# Designing a minibinder for a Lentzea acyl carrier protein

The target was an acyl carrier protein from Lentzea, possibly one domain of the full protein. Acyl carrier proteins ferry growing acyl chains between biosynthetic enzymes.

Target sequence: MTEPVHDNEAPALTVVVQQLARVLEIPADQLSPEDRLAYLPNVDSLRLLDAITAVENMSRVKLSEDDLVTARTVAQLAALVESAKTADAKRDRS

The site lay on target helices carrying Ser45, Leu46, Leu48, Leu49, Asp50, Glu56, Glu65, Leu68 and Val69, bordered by loops holding Arg36 to Tyr39, Asp44 and Arg72. An 89-residue binder met it through helices 1 and 3.

Starting binder: DDDDDDEALRRVRRFFAIIPMQIEERYEEEDEERYVLLAKAVNKVAERIGDDAEKMEKKMKEVNEAIQKLFDADDDDEYRELLEKLLNN

Structure prediction before any mutation:
């Protein structure tokens, strides 16, 4: 049983897992970083898109289409989010 | 402001960007014929969808449902019928 993190900013993996679990309506502990996004329980393209959008909003990043097509697993999506945080910090002010 | 049209377009582009990933992951090498047929159908649908934000959202929901039925189809005749429905409307 895992309680919510009380840090000011949650790690990207935590955010990704929580939003996927919420949108797919499954317990978060059924998700593993190595799980393939296309095989997640209850997944369809719109639900996946909704989870990605929620992750972007919570993390205050925008993931490019070119990056999105490279992510196959939960962990890879989280890595994109972490990379986007770094990139946005450099060019955010627009 | 024109932000609603930009967001709808972005949503549509992202929806169609993730579909090939799902098709590629769901179909193994022995499913190559289904993979090729569905990928071509999705590309054709994507080419004709994109000029009206309200129609875009409705079409995305229809495409999403159709793809899930195609993934669940066990019978090749059922697959072909669902595929023709996707291509025709």
């Amino acid at each position: 049983m895992t309680e919510p993190v009380h840090d000011n900013e949650a790690p990207a993996l935590t955010v990704v897992v929580q939003q996927l679990a919420r949108v797919l309506e499954i317990p978060a502990d059924q998700l593993s970083p190595e799980d393939r996004l296309a095989y997640l329980p209850n997944v369809d393209s719109l639900r996946l898109l909704d989870a990605i959008t929620a992750v972007e909003n919570m993390s205050r990043v925008k993931l490019s289409e070119d990056d999105l097509v490279t992510a196959r697993t939960v962990a890879q999506l989280a890595a994109l989010v972490e990379s986007a945080k770094t990139a946005d910090a450099k060019r955010d002010r627009s | 402001d024109d932000d609603d049209d930009d967001e709808a377009l972005r949503r549509v582009r992202r929806f169609f960007a993730i579909i090939p990933m799902q098709i590629e992951e769901r179909y193994e090498e022995e499913d190559e014929e289904r993979y090729v047929l569905l990928a071509k159908a999705v590309n054709k649908v994507a080419e004709r969808i994109g000029d009206d934000a309200e129609k875009m959202e409705k079409k995305m929901k229809e495409v999403n449902e159709a793809i899930q039925k195609l993934f669940d189809a066990d019978d090749d005749d059922e697959y072909r019928e669902l595929l023709e429905k996707l291509l025709n409307n």

All structures and binding outcomes here came from computation, not from experiment. Each design edited the binder and was compared with the parent sequence, the best one up to that point.

## Helix 1 and the target's charged borders

R10M replaced a helix 1 arginine that formed a salt bridge with target Glu56. The predicted effect was about neutral, and the parent sequence stayed. Met10 had no steady contact with the target, which suggested that this salt bridge contributed little.

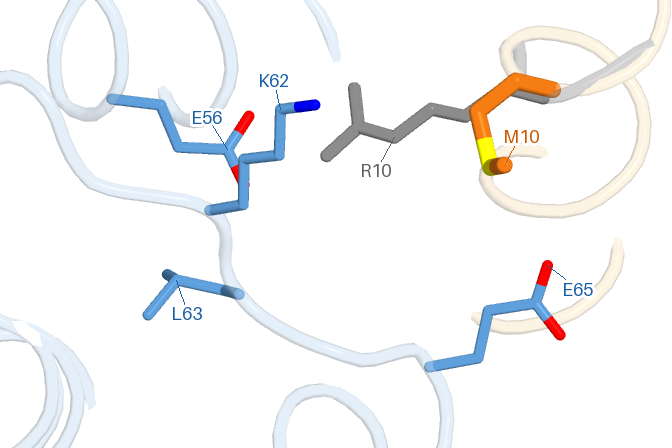
R10M near target Glu56, Lys62, Leu63 and Glu65, with the old side chain gray, the new one orange and target residues blue. Each close-up shows one of several predicted models, with close polar atoms joined by dashes; the text counts only contacts that most of the models share.

Q22P changed a helix 1 glutamine that lay against target Ala38 and Ser45 and hydrogen-bonded to Ser45. The edit was predicted to stabilize the complex and entered the parent sequence. Pro22 only grazed those residues, but its neighbors shifted. Binder Arg14 gained target Leu49 and a salt bridge to Glu65, which binder Arg13 lost. Binder Met21 traded target Arg72 for Leu37, and binder Arg11 left Leu49. Proline often bends a helix, so it may have reseated this one.

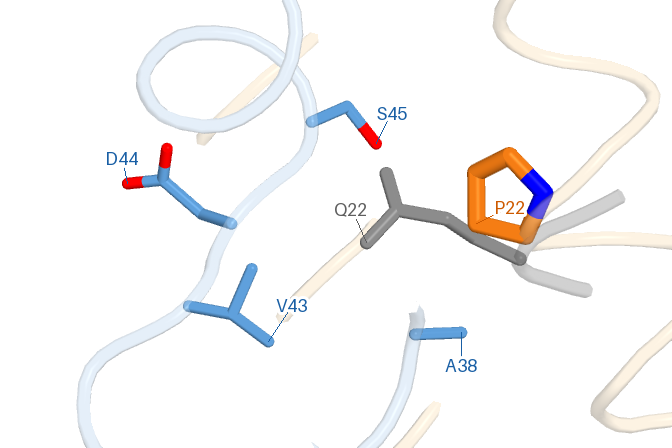
Q22P with target Ala38, Val43, Asp44 and Ser45.

E25D shortened a helix 1 glutamate that rested on target Arg36, Ala38, Tyr39 and Arg72 and formed salt bridges with the arginines. The predicted effect was strongly negative. Asp25 still paired with Arg36, touched Ala38 and made a backbone hydrogen bond to Tyr39, but it lost Arg72. In this model, the shorter acid apparently failed to span the arginines.

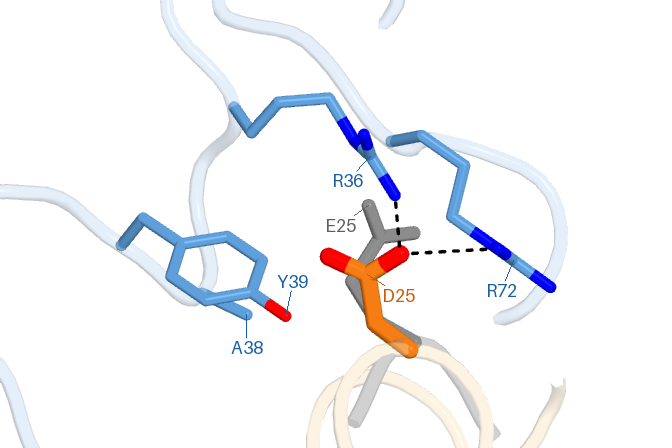
E25D with target Arg36, Ala38, Tyr39 and Arg72.

## The hydrophobic middle of the site

Binder Met21, on helix 1, nestled against target Leu37, Leu48 and Val69 before the edit M21H. This design was predicted to destabilize the complex severely. His21 kept Val69 and hydrogen-bonded to the target backbone at Val69 and Ala71, but left the leucines. Binder Arg14 also lost its salt bridge to target Glu65. A stiff, polar ring probably filled this greasy patch less well than flexible methionine.

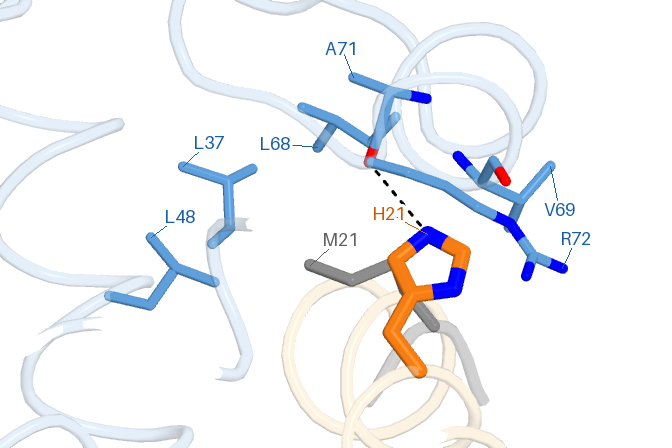
M21H among target Leu37, Leu48, Leu68, Val69, Ala71 and Arg72.

I18V trimmed a carbon from the helix 1 isoleucine that contacted target Leu49, Glu65 and Leu68. The predicted effect was negative. Val18 touched target Leu48 instead, while binder Met21 slipped off target Leu48 and Val69. The smaller side chain seemed to loosen the surrounding packing.

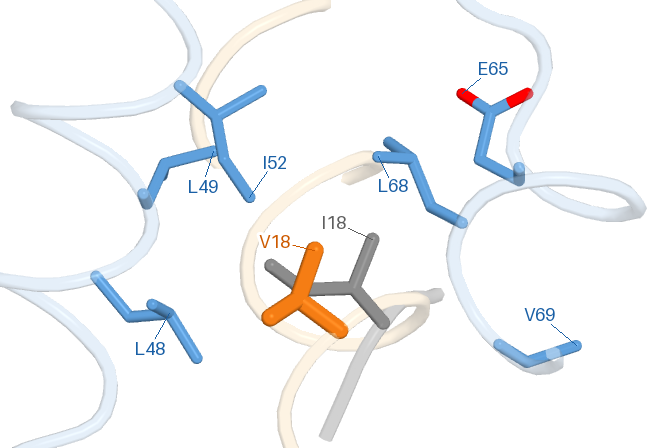
I18V with target Leu48, Leu49, Ile52, Glu65, Leu68 and Val69.

## Around target Ser45 and Arg72

N64I altered a helix 3 asparagine that lay against target Asp44 and Leu46 and hydrogen-bonded to Asp44 and the backbone of Ser45 and Leu46. A large destabilization was predicted. The design could not be placed confidently on the target, so its contacts were unknown. Isoleucine's side chain cannot form hydrogen bonds and would presumably leave these polar groups unpartnered.

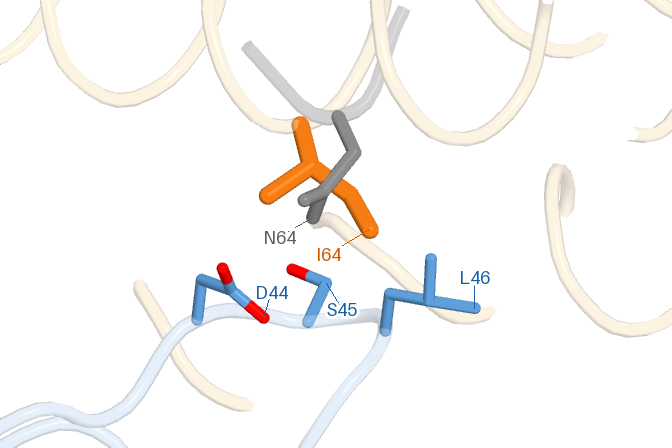
N64I laid onto the parent sequence's pose, beside target Asp44, Ser45 and Leu46.

E24Q removed the charge from a helix 1 glutamate that formed a salt bridge with target Arg72. The edit was predicted to destabilize the complex. Gln24 still hydrogen-bonded to Arg72, while binder Met21 lost target Val69. A neutral amide was probably a poorer partner for arginine than a carboxylate.

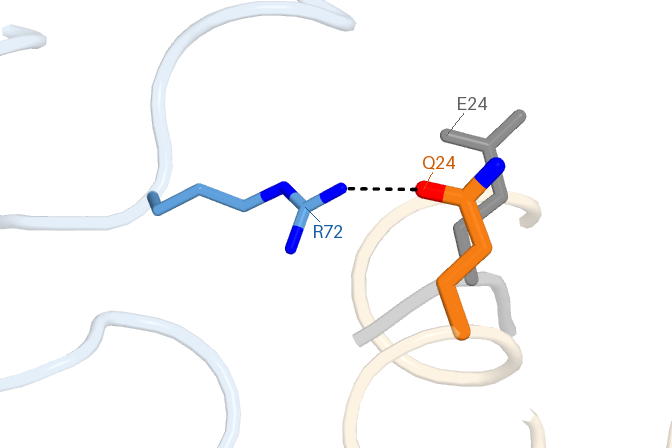
E24Q beside target Arg72.

E25L put a hydrocarbon side chain in place of the binder glutamate bridging target Arg36 and Arg72. Its predicted effect was markedly negative. Leu25 rested on Ala38 and Arg72 and made a backbone hydrogen bond to Tyr39, but could form no salt bridge. Binder Glu28 paired with Arg72, and binder Met21 exchanged target Leu48 for Ala71. These contacts apparently could not make up for the missing charge.

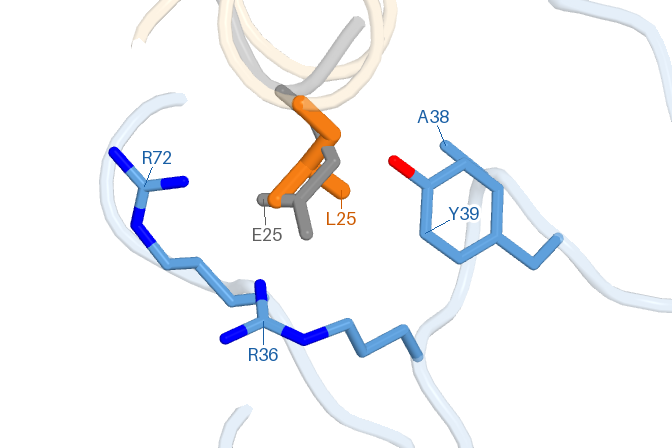
E25L with target Arg36, Ala38, Tyr39 and Arg72.

F15I exchanged the helix 1 phenylalanine lying on target Ser45 and Leu46 for a branched aliphatic residue. It was predicted to destabilize the complex greatly. No reliable binding geometry emerged, so the cause was uncertain, though the broad, flat ring may have covered this surface in a way isoleucine could not.

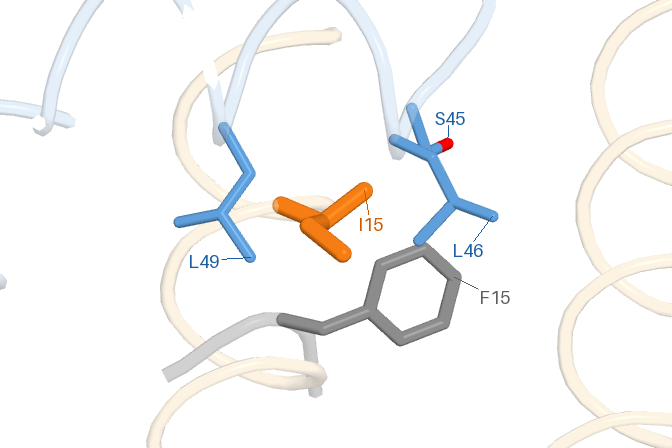
F15I with target Ser45, Leu46 and Leu49.

## Helix 3 and the contacts near target Tyr39

M56S changed a helix 3 methionine that had no steady contact with the target. The predicted effect was positive, and the parent sequence now carried Q22P + M56S. Ser56 made no steady contact either. The only new feature was that binder Arg14 approached the like-charged target Lys62, so the contacts did not explain the gain.

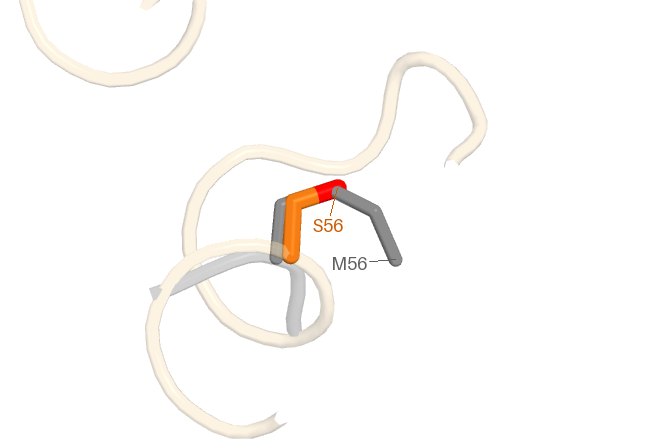
M56S, with no target residue close enough to be drawn.

R26Y replaced the helix 1 arginine that leaned on target Tyr39. The design was predicted to destabilize the complex substantially. Tyr26 found no lasting partner, and binder Arg14 moved away from target Lys62. Arginine's long, cationic side chain can lie along an aromatic ring, which may explain why it suited this position better.

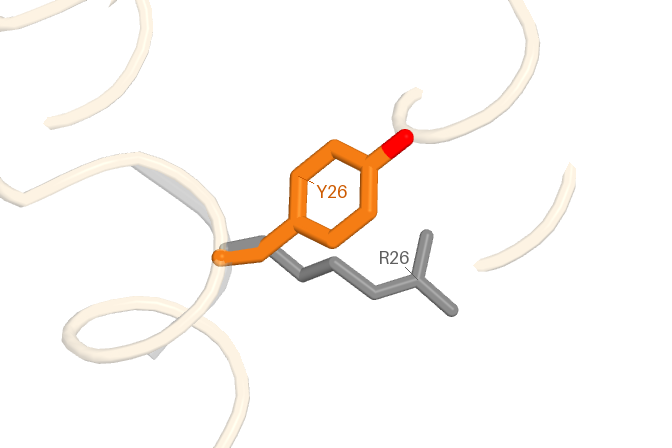
R26Y with the old binder laid onto the new pose and no target residue near enough to be drawn.

P22Q restored the original glutamine where binder Pro22 brushed target Ala38 and Ser45. The predicted effect was heavily negative. Gln22 sat more firmly against those residues, but binder Ile18 lost target Glu65 and binder Met21 lost target Leu37. Together with Q22P, this suggested that proline helped by positioning its neighbors.

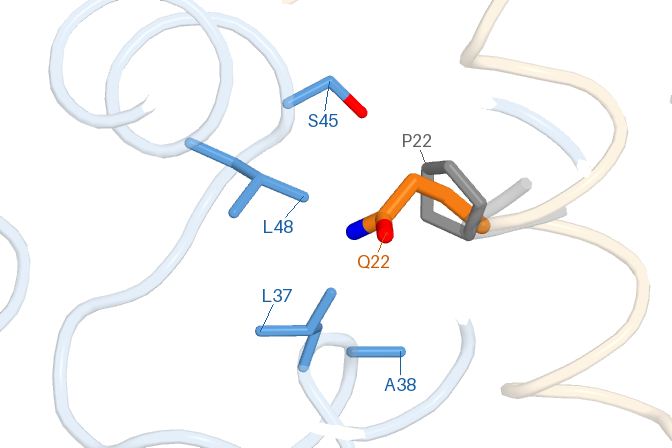
P22Q with target Leu37, Ala38, Ser45 and Leu48.

E25D, now made in the parent sequence containing Ser56, again shortened the glutamate linking target Arg36 and Arg72. This time the complex was predicted to be about as stable as before, and Glu25 was retained. Asp25 kept its salt bridges with Arg36 and Arg72, although binder Met21 lost target Leu37. The contrast with the earlier E25D suggested that aspartate sufficed only when it also reached Arg72. The contacts did not reveal why it did so here.

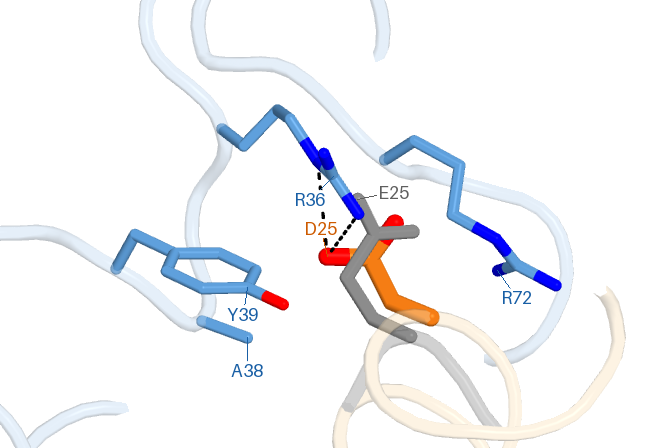
E25D in the Ser56 background, with target Arg36, Ala38, Tyr39 and Arg72.

## Along the contact face of helix 1

F15L placed leucine where the binder's phenylalanine covered target Ser45 and Leu46. A sharply negative effect was predicted, and the model settled on no trustworthy arrangement. Since leucine and isoleucine fared alike, hydrophobicity alone seemed insufficient, and the ring's size or shape probably mattered.

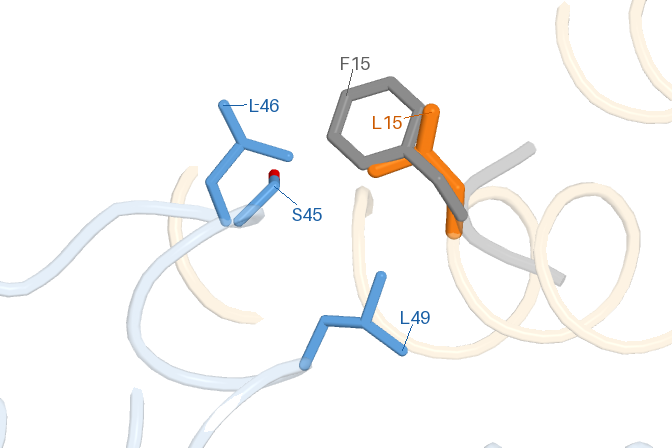
F15L with target Ser45, Leu46 and Leu49.

R26M substituted a flexible, uncharged chain for the binder arginine resting on target Tyr39. The edit was predicted to destabilize the complex considerably. Met26 only skimmed Ala38 and Tyr39, and binder Met21 lost target Leu37. As with tyrosine, the missing charge or reach of arginine was a plausible cause.

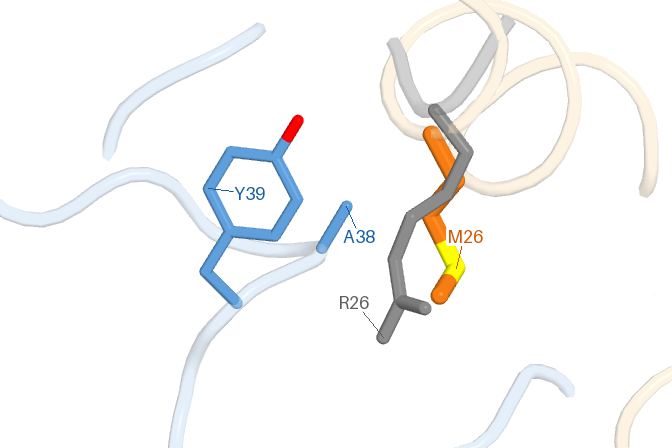
R26M beside target Ala38 and Tyr39.

E24I swapped the binder glutamate paired with target Arg72 for a nonpolar residue. The predicted effect was large and negative. Ile24 scarcely met Arg72. With the milder predicted loss for glutamine, this suggested that a hydrogen bond preserved part of what the salt bridge offered, whereas hydrocarbon did not.

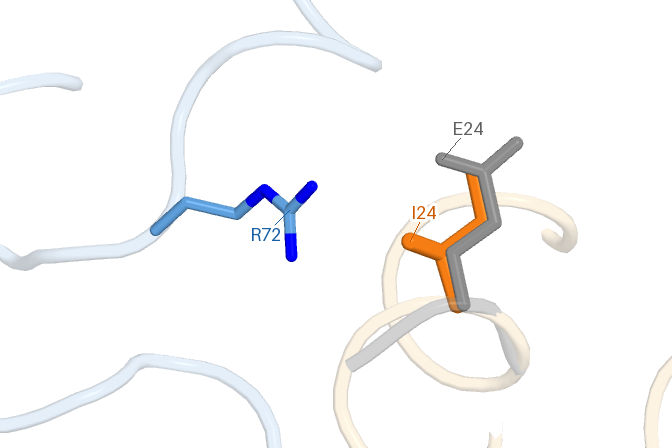
E24I beside target Arg72.

I18V, in the Ser56 background, again shrank the isoleucine touching target Leu49, Glu65 and Leu68. It was predicted to destabilize the complex. Val18 held Glu65 and Leu68 but lost Leu49, while binder Ile19 picked up target Ser45. Valine missed Leu49 in both backgrounds, so isoleucine's extra reach probably counted.

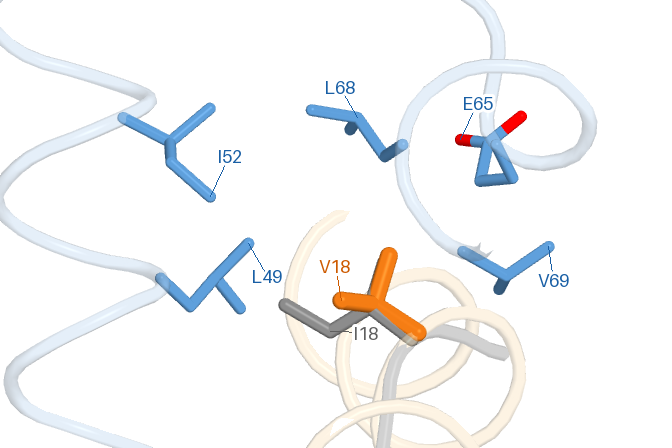
I18V with target Leu49, Ile52, Glu65, Leu68 and Val69.

R11I removed a helix 1 arginine that formed a salt bridge with target Asp50. For this design the predicted effect was very negative, and no dependable placement on the target was found. The salt bridge may have helped anchor the helix, a role isoleucine could not fill.

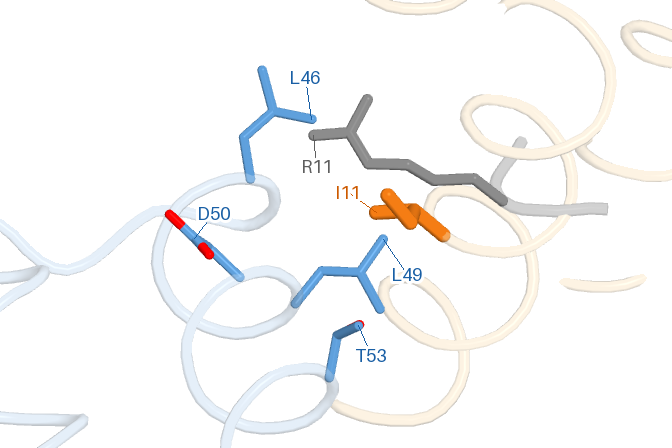
R11I with target Leu46, Leu49, Asp50 and Thr53.

## The resulting interface

The best design was Q22P + M56S. It had a confidently modelled interface and was predicted to stabilize the complex greatly relative to the starting binder.

Final binder: DDDDDDEALRRVRRFFAIIPMPIEERYEEEDEERYVLLAKAVNKVAERIGDDAEKSEKKMKEVNEAIQKLFDADDDDEYRELLEKLLNN

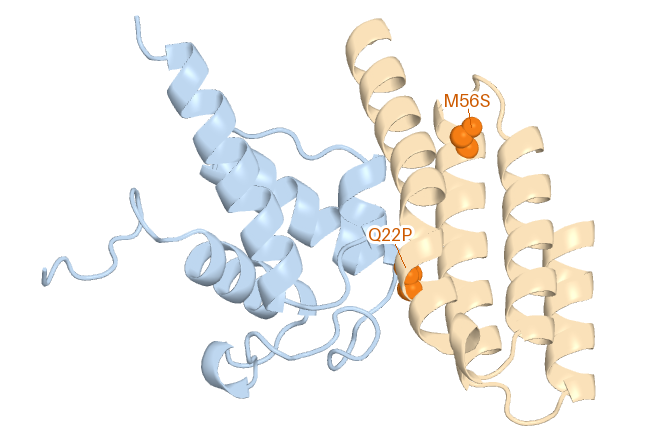
The whole final complex, with the target pale blue, the binder pale orange and the side chains changed from the start as orange spheres.

The predictions favored a hydrophobic center with matched charges on either side. In the center, they preferred aromatic binder Phe15 over target Ser45 and Leu46, binder Ile18 reaching target Leu49 and Leu68, and flexible binder Met21 on target Leu37 and Val69. Binder Asn64 supplied hydrogen bonds to target Asp44 and the adjoining backbone.

On one side, the models favored binder Arg11 opposite target Asp50. Binder Arg14 paired with target Glu56 and Glu65 but was never edited, while binder Arg10 appeared dispensable. On the other side, they favored acidic binder Glu24 and Glu25 facing target Arg72, with Glu25 also reaching Arg36, and binder Arg26 against target Tyr39. Binder Pro22 and Ser56 were preferred despite little or no direct contact.

The predictions argued against smaller side chains at binder positions 15 and 18, histidine at 21, glutamine at 22, isoleucine at 64, and uncharged replacements at 11, 24, 25 and 26. Aspartate at 25 was at best neutral, leaving glutamate the safer choice.